# Reading a nanobody interface, substitution by substitution

The starting design is a nanobody directed at a regulatory protein, or possibly one domain of it, from an unclassified Caudoviricetes virus.

Target: MPKLAVKRDTDYRLTVMIRGEMAAQEISIEKAAEYAGMARSTLYDLLKSPTSYFPQTLRLMRKLSIPVEEMRAAISYPW

Starting nanobody: QVQLQESGGGLVQAGGSLKLSCTASGLTSSIHIMGWFRQIARKKREFVASISLVYGFTNYLDSVKGRFIISRDDAKNTLYLQMNSLKPEDTAVYYCAALLRVEDPGGFSFKRYWGQGTQVTVSS

Folding the sequences together gives this model.
């Protein structure tokens, strides 16, 4: 199950990063949904699996000022 | 449990500079992000700057970007805010904050700890 383990690990890392910055900057779920360009209810699904909503996840991470390099590192396959 | 103590506030003329410090003690190895907030009199506290201790990147309120620089000395568990080109509208109580990531069986959460605050007054 290496493919599923990689996706699960990547999703966890992205979720920690996103929720951490939301907490640090006091960005509400409503504002984060606005940043991602999606409804509030769908944002909860994004936070469960950011890799399943990649365009919206990228938009949200950009609005949270998370560097592209950190996102690339989170999605890189472990060696 | 983390305790935060700020210092370095004071009175300064517009255009001047101040450097704030915040020393963390307690369970400091669990800190995920540190940052600064400010409370302008009779207004809601607002985010100013943050630094990820895990990833190293920084974030700033748009109105302070280019003027304020957040940094950290890991060996001293100390967070800094260098404030340059200060304006009267920067007058506020500045609070240090730390976000600890707490893991539990259902996942994780973030717990925030605050310092006592330090007054910065910028006269025109």

Numbering runs sequentially along each chain, without an antibody scheme. Every structure and outcome here is computed, not measured in an assay.

The nanobody sits on a mostly helical surface. Its CDR3 lies along the target's Tyr12 to Ala24, while CDR2 reaches target Met17, Glu21 and the stretch from Ser65 to Glu70. The binder's Arg45 and Arg112 form salt bridges with target Glu26.

Each variant is compared with the baseline, the best design so far.

## Variant 1

Problem: What does Val54→Arg do in CDR2?

Solution: It causes a large predicted loss. Val54 has no steady contact with the target, yet with arginine the complex cannot be modelled reliably. Lost contacts do not explain this; perhaps the long, charged side chain disturbs the loop.

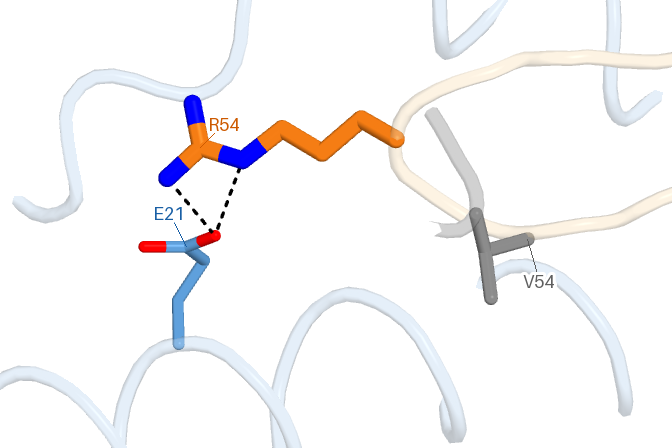
Val54→Arg near target Glu21, with the old side chain gray, the new one orange and target residues blue. In every panel, a dashed line is a polar contact in that particular model; only those that persist from model to model count as bonds in the text.

## Variant 2

Problem: How does His32→Phe + Ser50→Thr + Asn59→Thr fare, across CDR1 and CDR2?

Solution: A predicted gain makes this the new baseline. Phe32 packs against target Val16, which histidine only grazed, and Thr50 hydrogen-bonds to target Glu21. Thr59 rests on target Ser65, giving up asparagine's hydrogen bonds to Glu21 and Ser65. Better nonpolar packing may help, but no single substitution can take the credit.

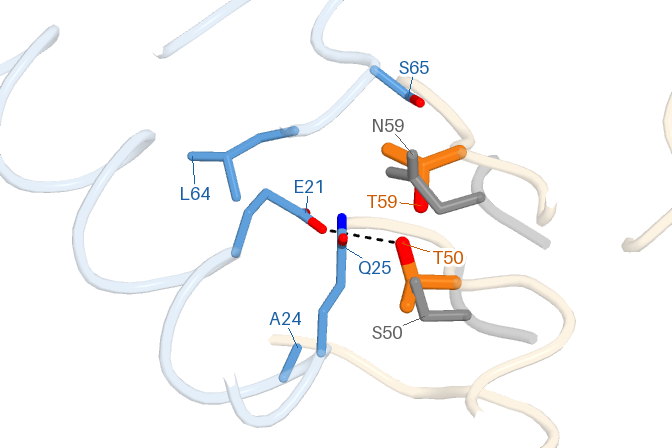
Asn59→Thr and Ser50→Thr with target Glu21, Ala24, Gln25, Leu64 and Ser65.

## Variant 3

Problem: What follows from Tyr55→Asp in CDR2?

Solution: The predicted loss is large, and no dependable pose remains. In the baseline, Tyr55 lies against target Arg13, Val16 and Met17. Aspartate is short and charged, so it probably cannot cover this largely greasy patch.

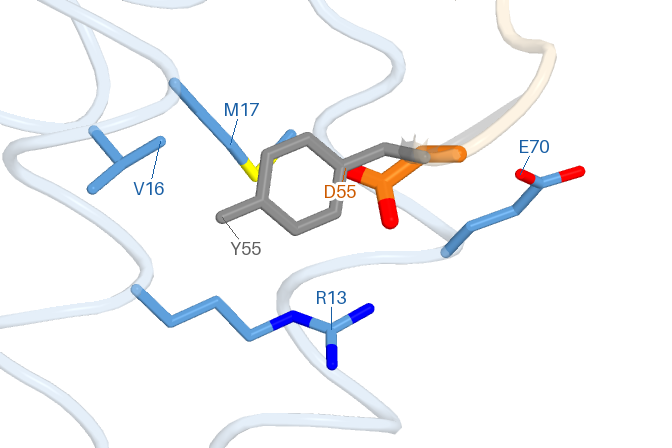
Tyr55→Asp with target Arg13, Val16, Met17 and Glu70.

## Variant 4

Problem: What happens with Arg112→Ser in CDR3?

Solution: This brings a large predicted loss. Arg112 forms a salt bridge with target Glu26 and hydrogen-bonds to the backbone of target Ala23 and Ala24, while serine holds no steady contact. Arginine's reach and charge seem well suited to this helix end, where backbone carbonyls lie beside an acidic side chain.

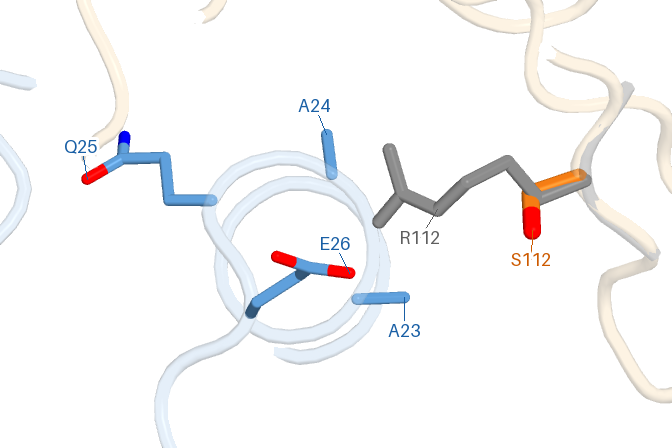
Arg112→Ser with target Ala23, Ala24, Gln25 and Glu26.

## Variant 5

Problem: Where does Ile33→Asp + Gly106→Ile + Phe110→Asn, in CDR1 and CDR3, lead?

Solution: It leads to a large predicted loss, with the binder's placement uncertain. Ile33 and Phe110 cover target Gly20 and, respectively, Ala24 and Ala23; Gly106 makes no lasting contact. Polar groups may suit these small nonpolar residues poorly, or replacing glycine may strain CDR3. The effects cannot be separated.

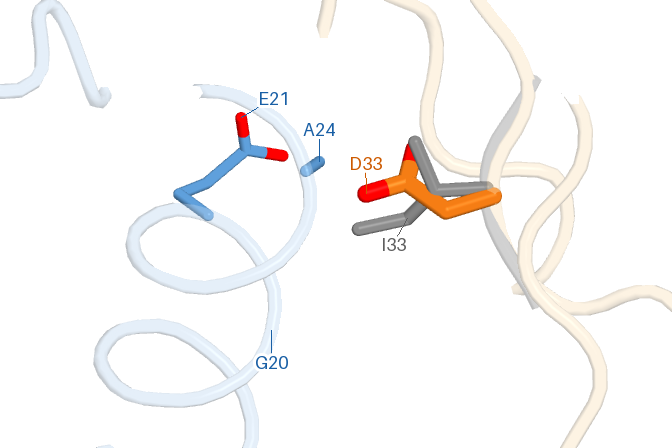
Ile33→Asp, laid onto the earlier design's pose, with target Gly20, Glu21 and Ala24.

## Variant 6

Problem: What comes of Tyr55→Phe + Asp104→Thr, in CDR2 and CDR3?

Solution: The pair gives a predicted gain and is carried forward. Phe55 touches the same target residues as tyrosine: Arg13, Val16 and Met17. Position 104 stays off the target either way. The contacts leave the gain unexplained, and shedding either the hydroxyl or the negative charge could be responsible.

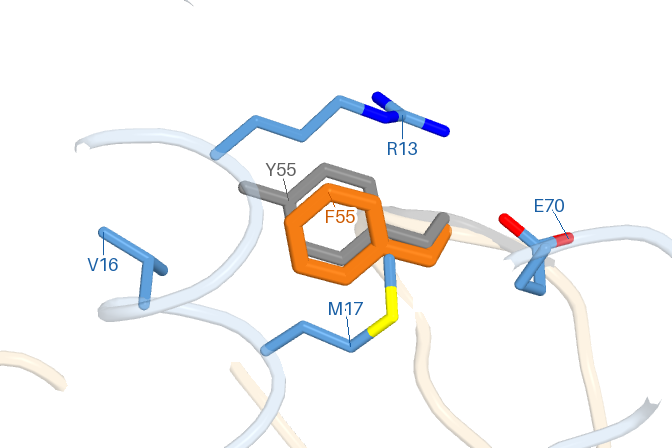
Tyr55→Phe with target Arg13, Val16, Met17 and Glu70.

## Variant 7

Problem: What is the effect of Ile33→Ser in CDR1?

Solution: It yields a predicted gain, and Ser33 joins the baseline. Isoleucine presses on target Gly20, Glu21 and Ala24, whereas serine only brushes Ala24. Its neighbours take over: Phe32 reaches Gly20, Thr50 meets Ala24, and Thr59 replaces Thr50 as Glu21's hydrogen-bond partner. Although Arg112 lets go of Ala24, the smaller side chain may allow the surrounding residues to settle better.

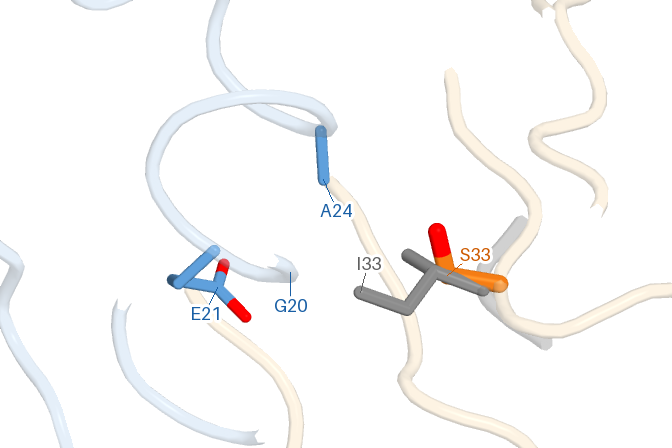
Ile33→Ser with target Gly20, Glu21 and Ala24.

## Variant 8

Problem: How does Phe55→Met compare?

Solution: It shows a predicted loss. Methionine keeps target Met17 but trades Arg13 and Val16 for Glu70, and the binder's Thr59 loses its hydrogen bond to target Glu21. A flexible hydrophobic chain appears to cover this patch less well than a flat ring.

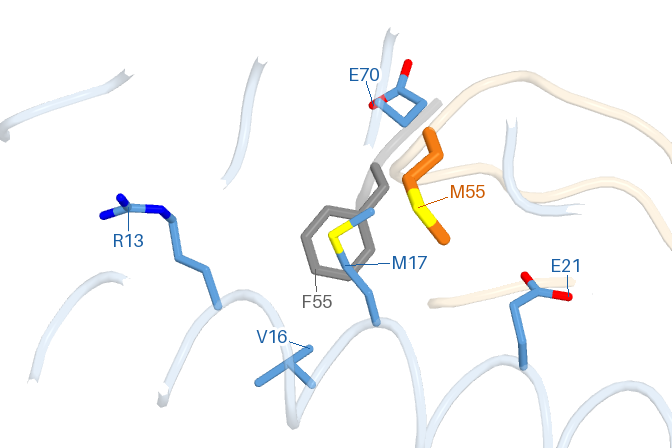
Phe55→Met with target Arg13, Val16, Met17, Glu21 and Glu70.

## Variant 9

Problem: What does Phe32→Asp + Phe55→Tyr + Thr59→Asn do?

Solution: A large predicted loss results, with no trustworthy pose. In the baseline, both phenylalanines touch target Val16, and Thr59 hydrogen-bonds to target Glu21 and Gln25. Tyr55 and Asn59 were tolerated in the starting design, so a charge beside Val16 is a plausible suspect, though Asp32 is not tested alone.

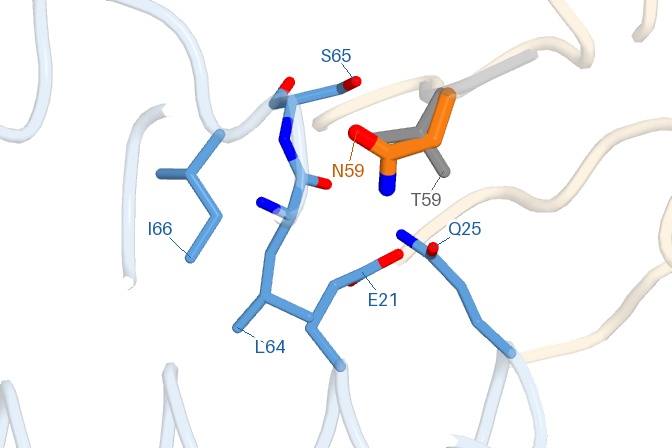
Thr59→Asn, laid onto the earlier design's pose, with target Glu21, Gln25, Leu64, Ser65 and Ile66.

## Variant 10

Problem: How does CDR2 respond to Phe55→Tyr + Phe57→Ile?

Solution: The outcome is a predicted loss. Tyr55 leaves target Arg13 and Val16 and hydrogen-bonds to Glu70. Phe57 spans target Met17, Glu21, Ile66, Pro67 and Glu70, but isoleucine reaches only Glu21, Ser65 and Ile66. The salt bridge from the binder's Arg45 also disappears. New hydrogen bonding apparently cannot offset these changes.

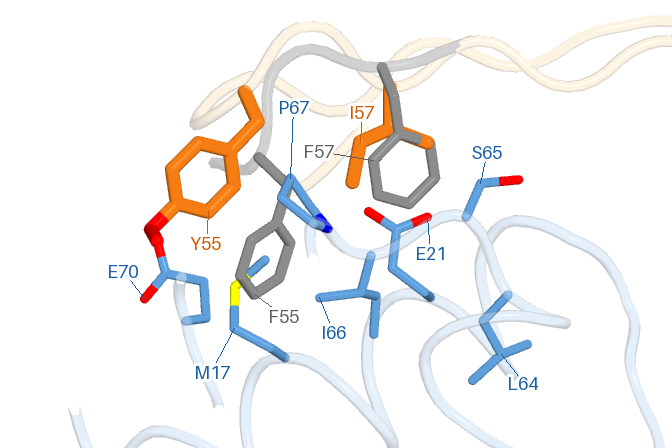
Phe57→Ile and Phe55→Tyr, the old binder laid onto the new pose, with target Met17, Glu21, Ile66, Pro67 and Glu70.

## Variant 11

Problem: What about Phe57→Ser by itself?

Solution: Here the result is a predicted loss. Serine retains only target Pro67. The binder's Phe55 picks up target Glu21 and Ile66 but leaves Arg13, and Phe32 slips off target Val16. This suggests that the ring at 57 both bridges two target segments and keeps its neighbours in place.

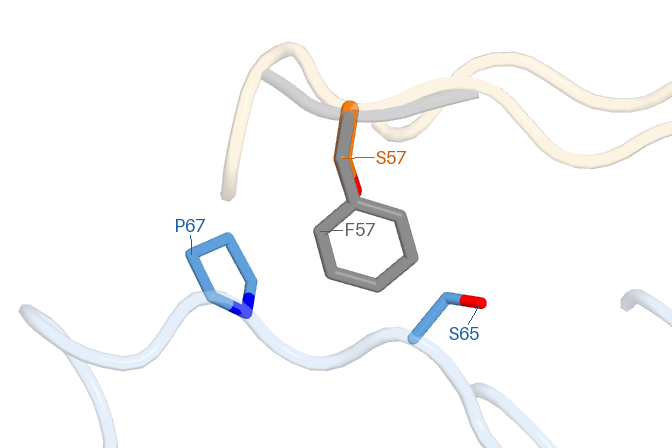
Phe57→Ser, the old binder laid onto the new pose, with target Ser65 and Pro67.

## Variant 12

Problem: What happens under Phe55→Tyr + Phe57→Ser + Thr59→Asn?

Solution: Together they produce a large predicted loss. Ser57 again touches only target Pro67, while Tyr55 meets Met17 and Glu70. Asn59 hydrogen-bonds to target Ser65 instead of Glu21 and Gln25. Since Ser57 alone costs less, one or both reversions to the starting residues seem to add to the damage.

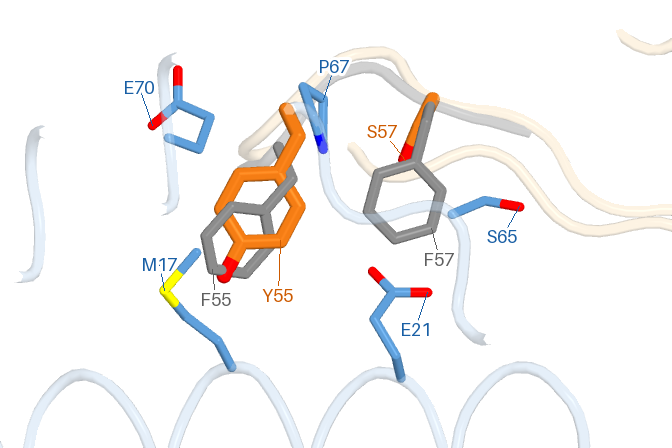
Phe57→Ser and Phe55→Tyr, the old binder laid onto the new pose, with target Met17, Glu21, Ser65, Pro67 and Glu70.

## Variant 13

Problem: How does Phe57→Tyr + Thr59→Trp + Arg112→Tyr turn out?

Solution: The predicted loss is large, and the docking is unreliable. Tyrosine cannot reproduce Arg112's salt bridge to target Glu26. Tryptophan may crowd target Glu21 and Gln25, where threonine hydrogen-bonds, and Tyr57 adds a hydroxyl to a ring already in contact on several sides. Any of these could contribute.

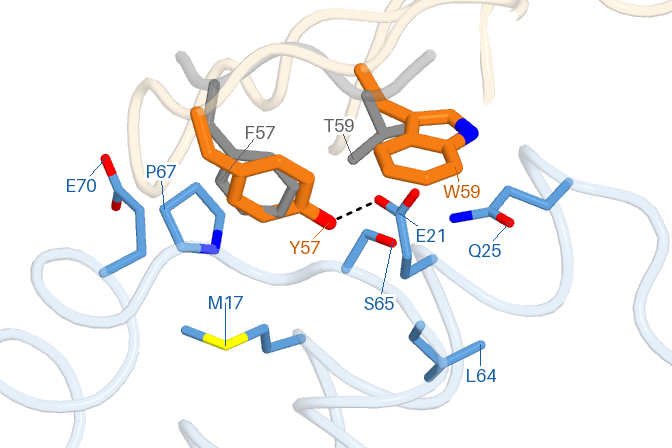
Phe57→Tyr and Thr59→Trp with target Met17, Glu21, Gln25, Ser65, Pro67 and Glu70.

## Variant 14

Problem: What follows from Thr59→Ser + Phe108→Asn + Phe110→Ala, in CDR2 and CDR3?

Solution: A large predicted loss follows, without a settled pose. Phe108 lies on target Val16 and Arg19, and Phe110 on Arg19, Gly20 and Ala23. Removing both rings probably uncovers much of this helix face. Serine keeps the hydroxyl at 59, but its own effect is unknown.

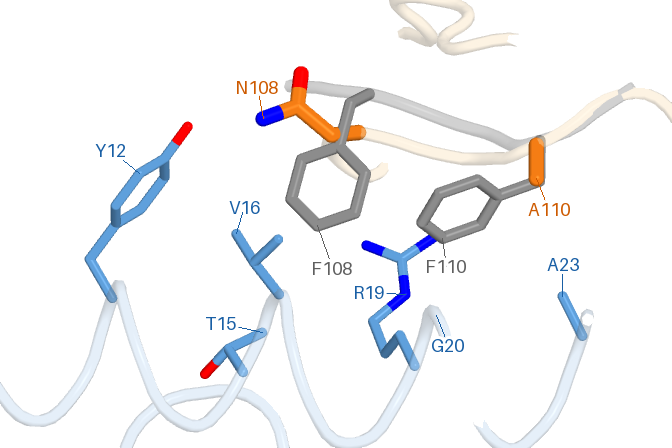
Phe108→Asn and Phe110→Ala, laid onto the earlier design's pose, with target Tyr12, Thr15, Val16, Arg19, Gly20 and Ala23.

## Variant 15

Problem: What is the result of Phe55→Leu?

Solution: Leucine incurs a large predicted loss. Like methionine, it touches target Met17 and Glu70 while missing Arg13 and Val16. The binder's Phe32 also leaves Val16, and Phe57 leaves Met17. Hydrophobicity alone seems insufficient at this position.

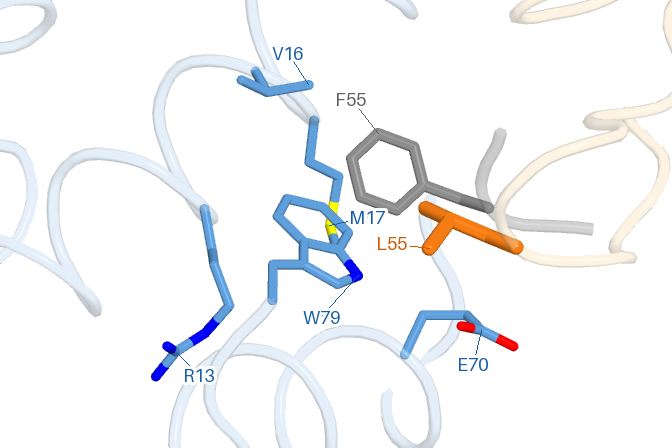
Phe55→Leu with target Arg13, Val16, Met17, Glu70 and Trp79.

## Variant 16

Problem: Where does Thr59→Ala + Phe108→Val + Phe110→Gln leave the design?

Solution: It suffers a large predicted loss and has no reliable placement. Alanine lacks the hydroxyl for hydrogen bonds to target Glu21 and Gln25, and neither valine nor glutamine offers a ring to lay beside target Arg19. The shares of the three substitutions remain unresolved.

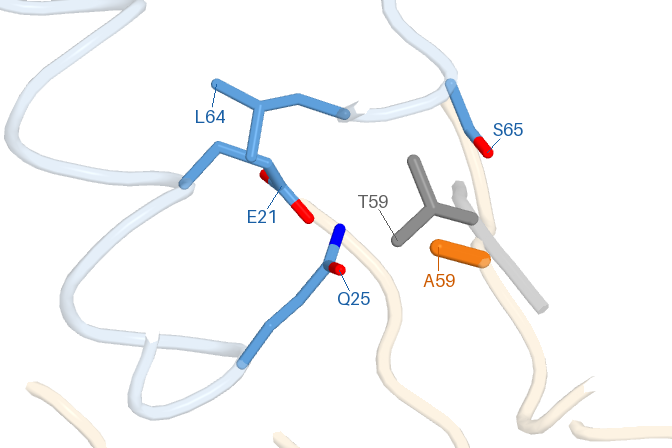
Thr59→Ala with target Glu21, Gln25, Leu64 and Ser65.

## Variant 17

Problem: What does Phe55→Val + Leu99→Thr do, in CDR2 and CDR3?

Solution: The pair registers a large predicted loss. Val55 meets only target Glu70, abandoning Arg13, Val16 and Met17. Thr99 keeps target Ala24 but loses leucine's contact with Ala23, and Thr59's hydrogen bonds to target Glu21 and Gln25 vanish. Both new side chains may be too short.

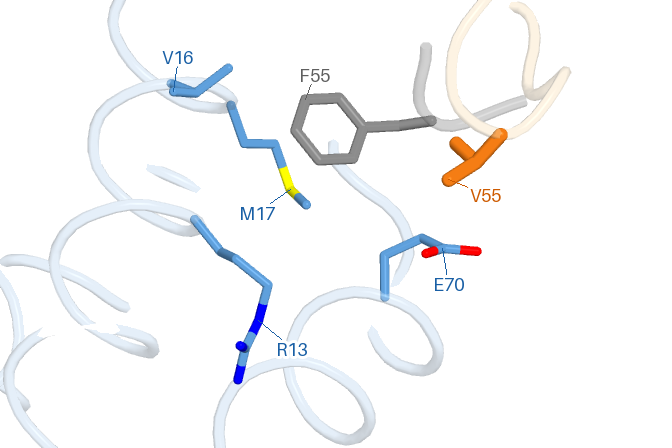
Phe55→Val with target Arg13, Val16, Met17 and Glu70.

## Variant 18

Problem: How does Phe32→Ala + Arg112→Phe fare?

Solution: It takes a large predicted loss, leaving the pose in doubt. Alanine is probably too small to cover target Val16 and Gly20 as Phe32 does. Phenylalanine can supply neither Arg112's salt bridge to target Glu26 nor its side-chain hydrogen bonding near Ala23. Either change might suffice.

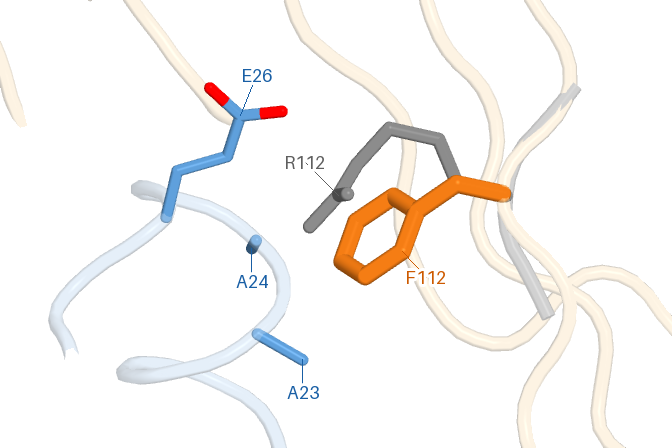
Arg112→Phe, laid onto the earlier design's pose, with target Ala23, Ala24 and Glu26.

## The best design and what this target wants

Variant 7 is the best overall, with a confidently modelled interface and a large predicted gain over the start. It carries His32→Phe + Ile33→Ser + Ser50→Thr + Tyr55→Phe + Asn59→Thr + Asp104→Thr.

Final nanobody: QVQLQESGGGLVQAGGSLKLSCTASGLTSSIFSMGWFRQIARKKREFVATISLVFGFTTYLDSVKGRFIISRDDAKNTLYLQMNSLKPEDTAVYYCAALLRVETPGGFSFKRYWGQGTQVTVSS

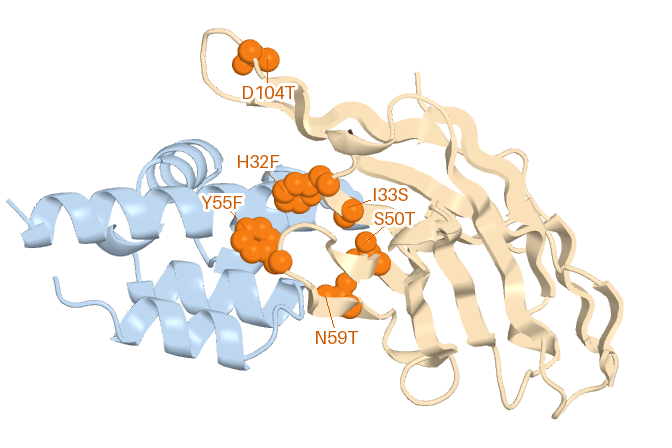
The final complex, target pale blue and binder pale orange, with side chains that differ from the start as orange spheres.

The predictions favor aromatic cover along the target helix from Arg13 to Ala23. The clearest cases are the binder's Phe55, over target Arg13, Val16 and Met17, and Phe57, bridging Met17 and Glu21 to Ile66, Pro67 and Glu70. Phe32, Phe108 and Phe110 complete the cover, with Leu99 on target Ala23 and Ala24, though these positions change only in combinations.

Around the rings, the predictions favor a small serine at binder position 33 and an arginine at 112, which joins Arg45 in pairing with target Glu26. Less certainly, they favor Thr50 against target Ala24 and Thr59 hydrogen-bonding to target Glu21 and Gln25.

They disfavor aliphatic or acidic side chains at 55, serine at 57, arginine at 54, removal of the charge at 112, and stripping both rings from 108 and 110.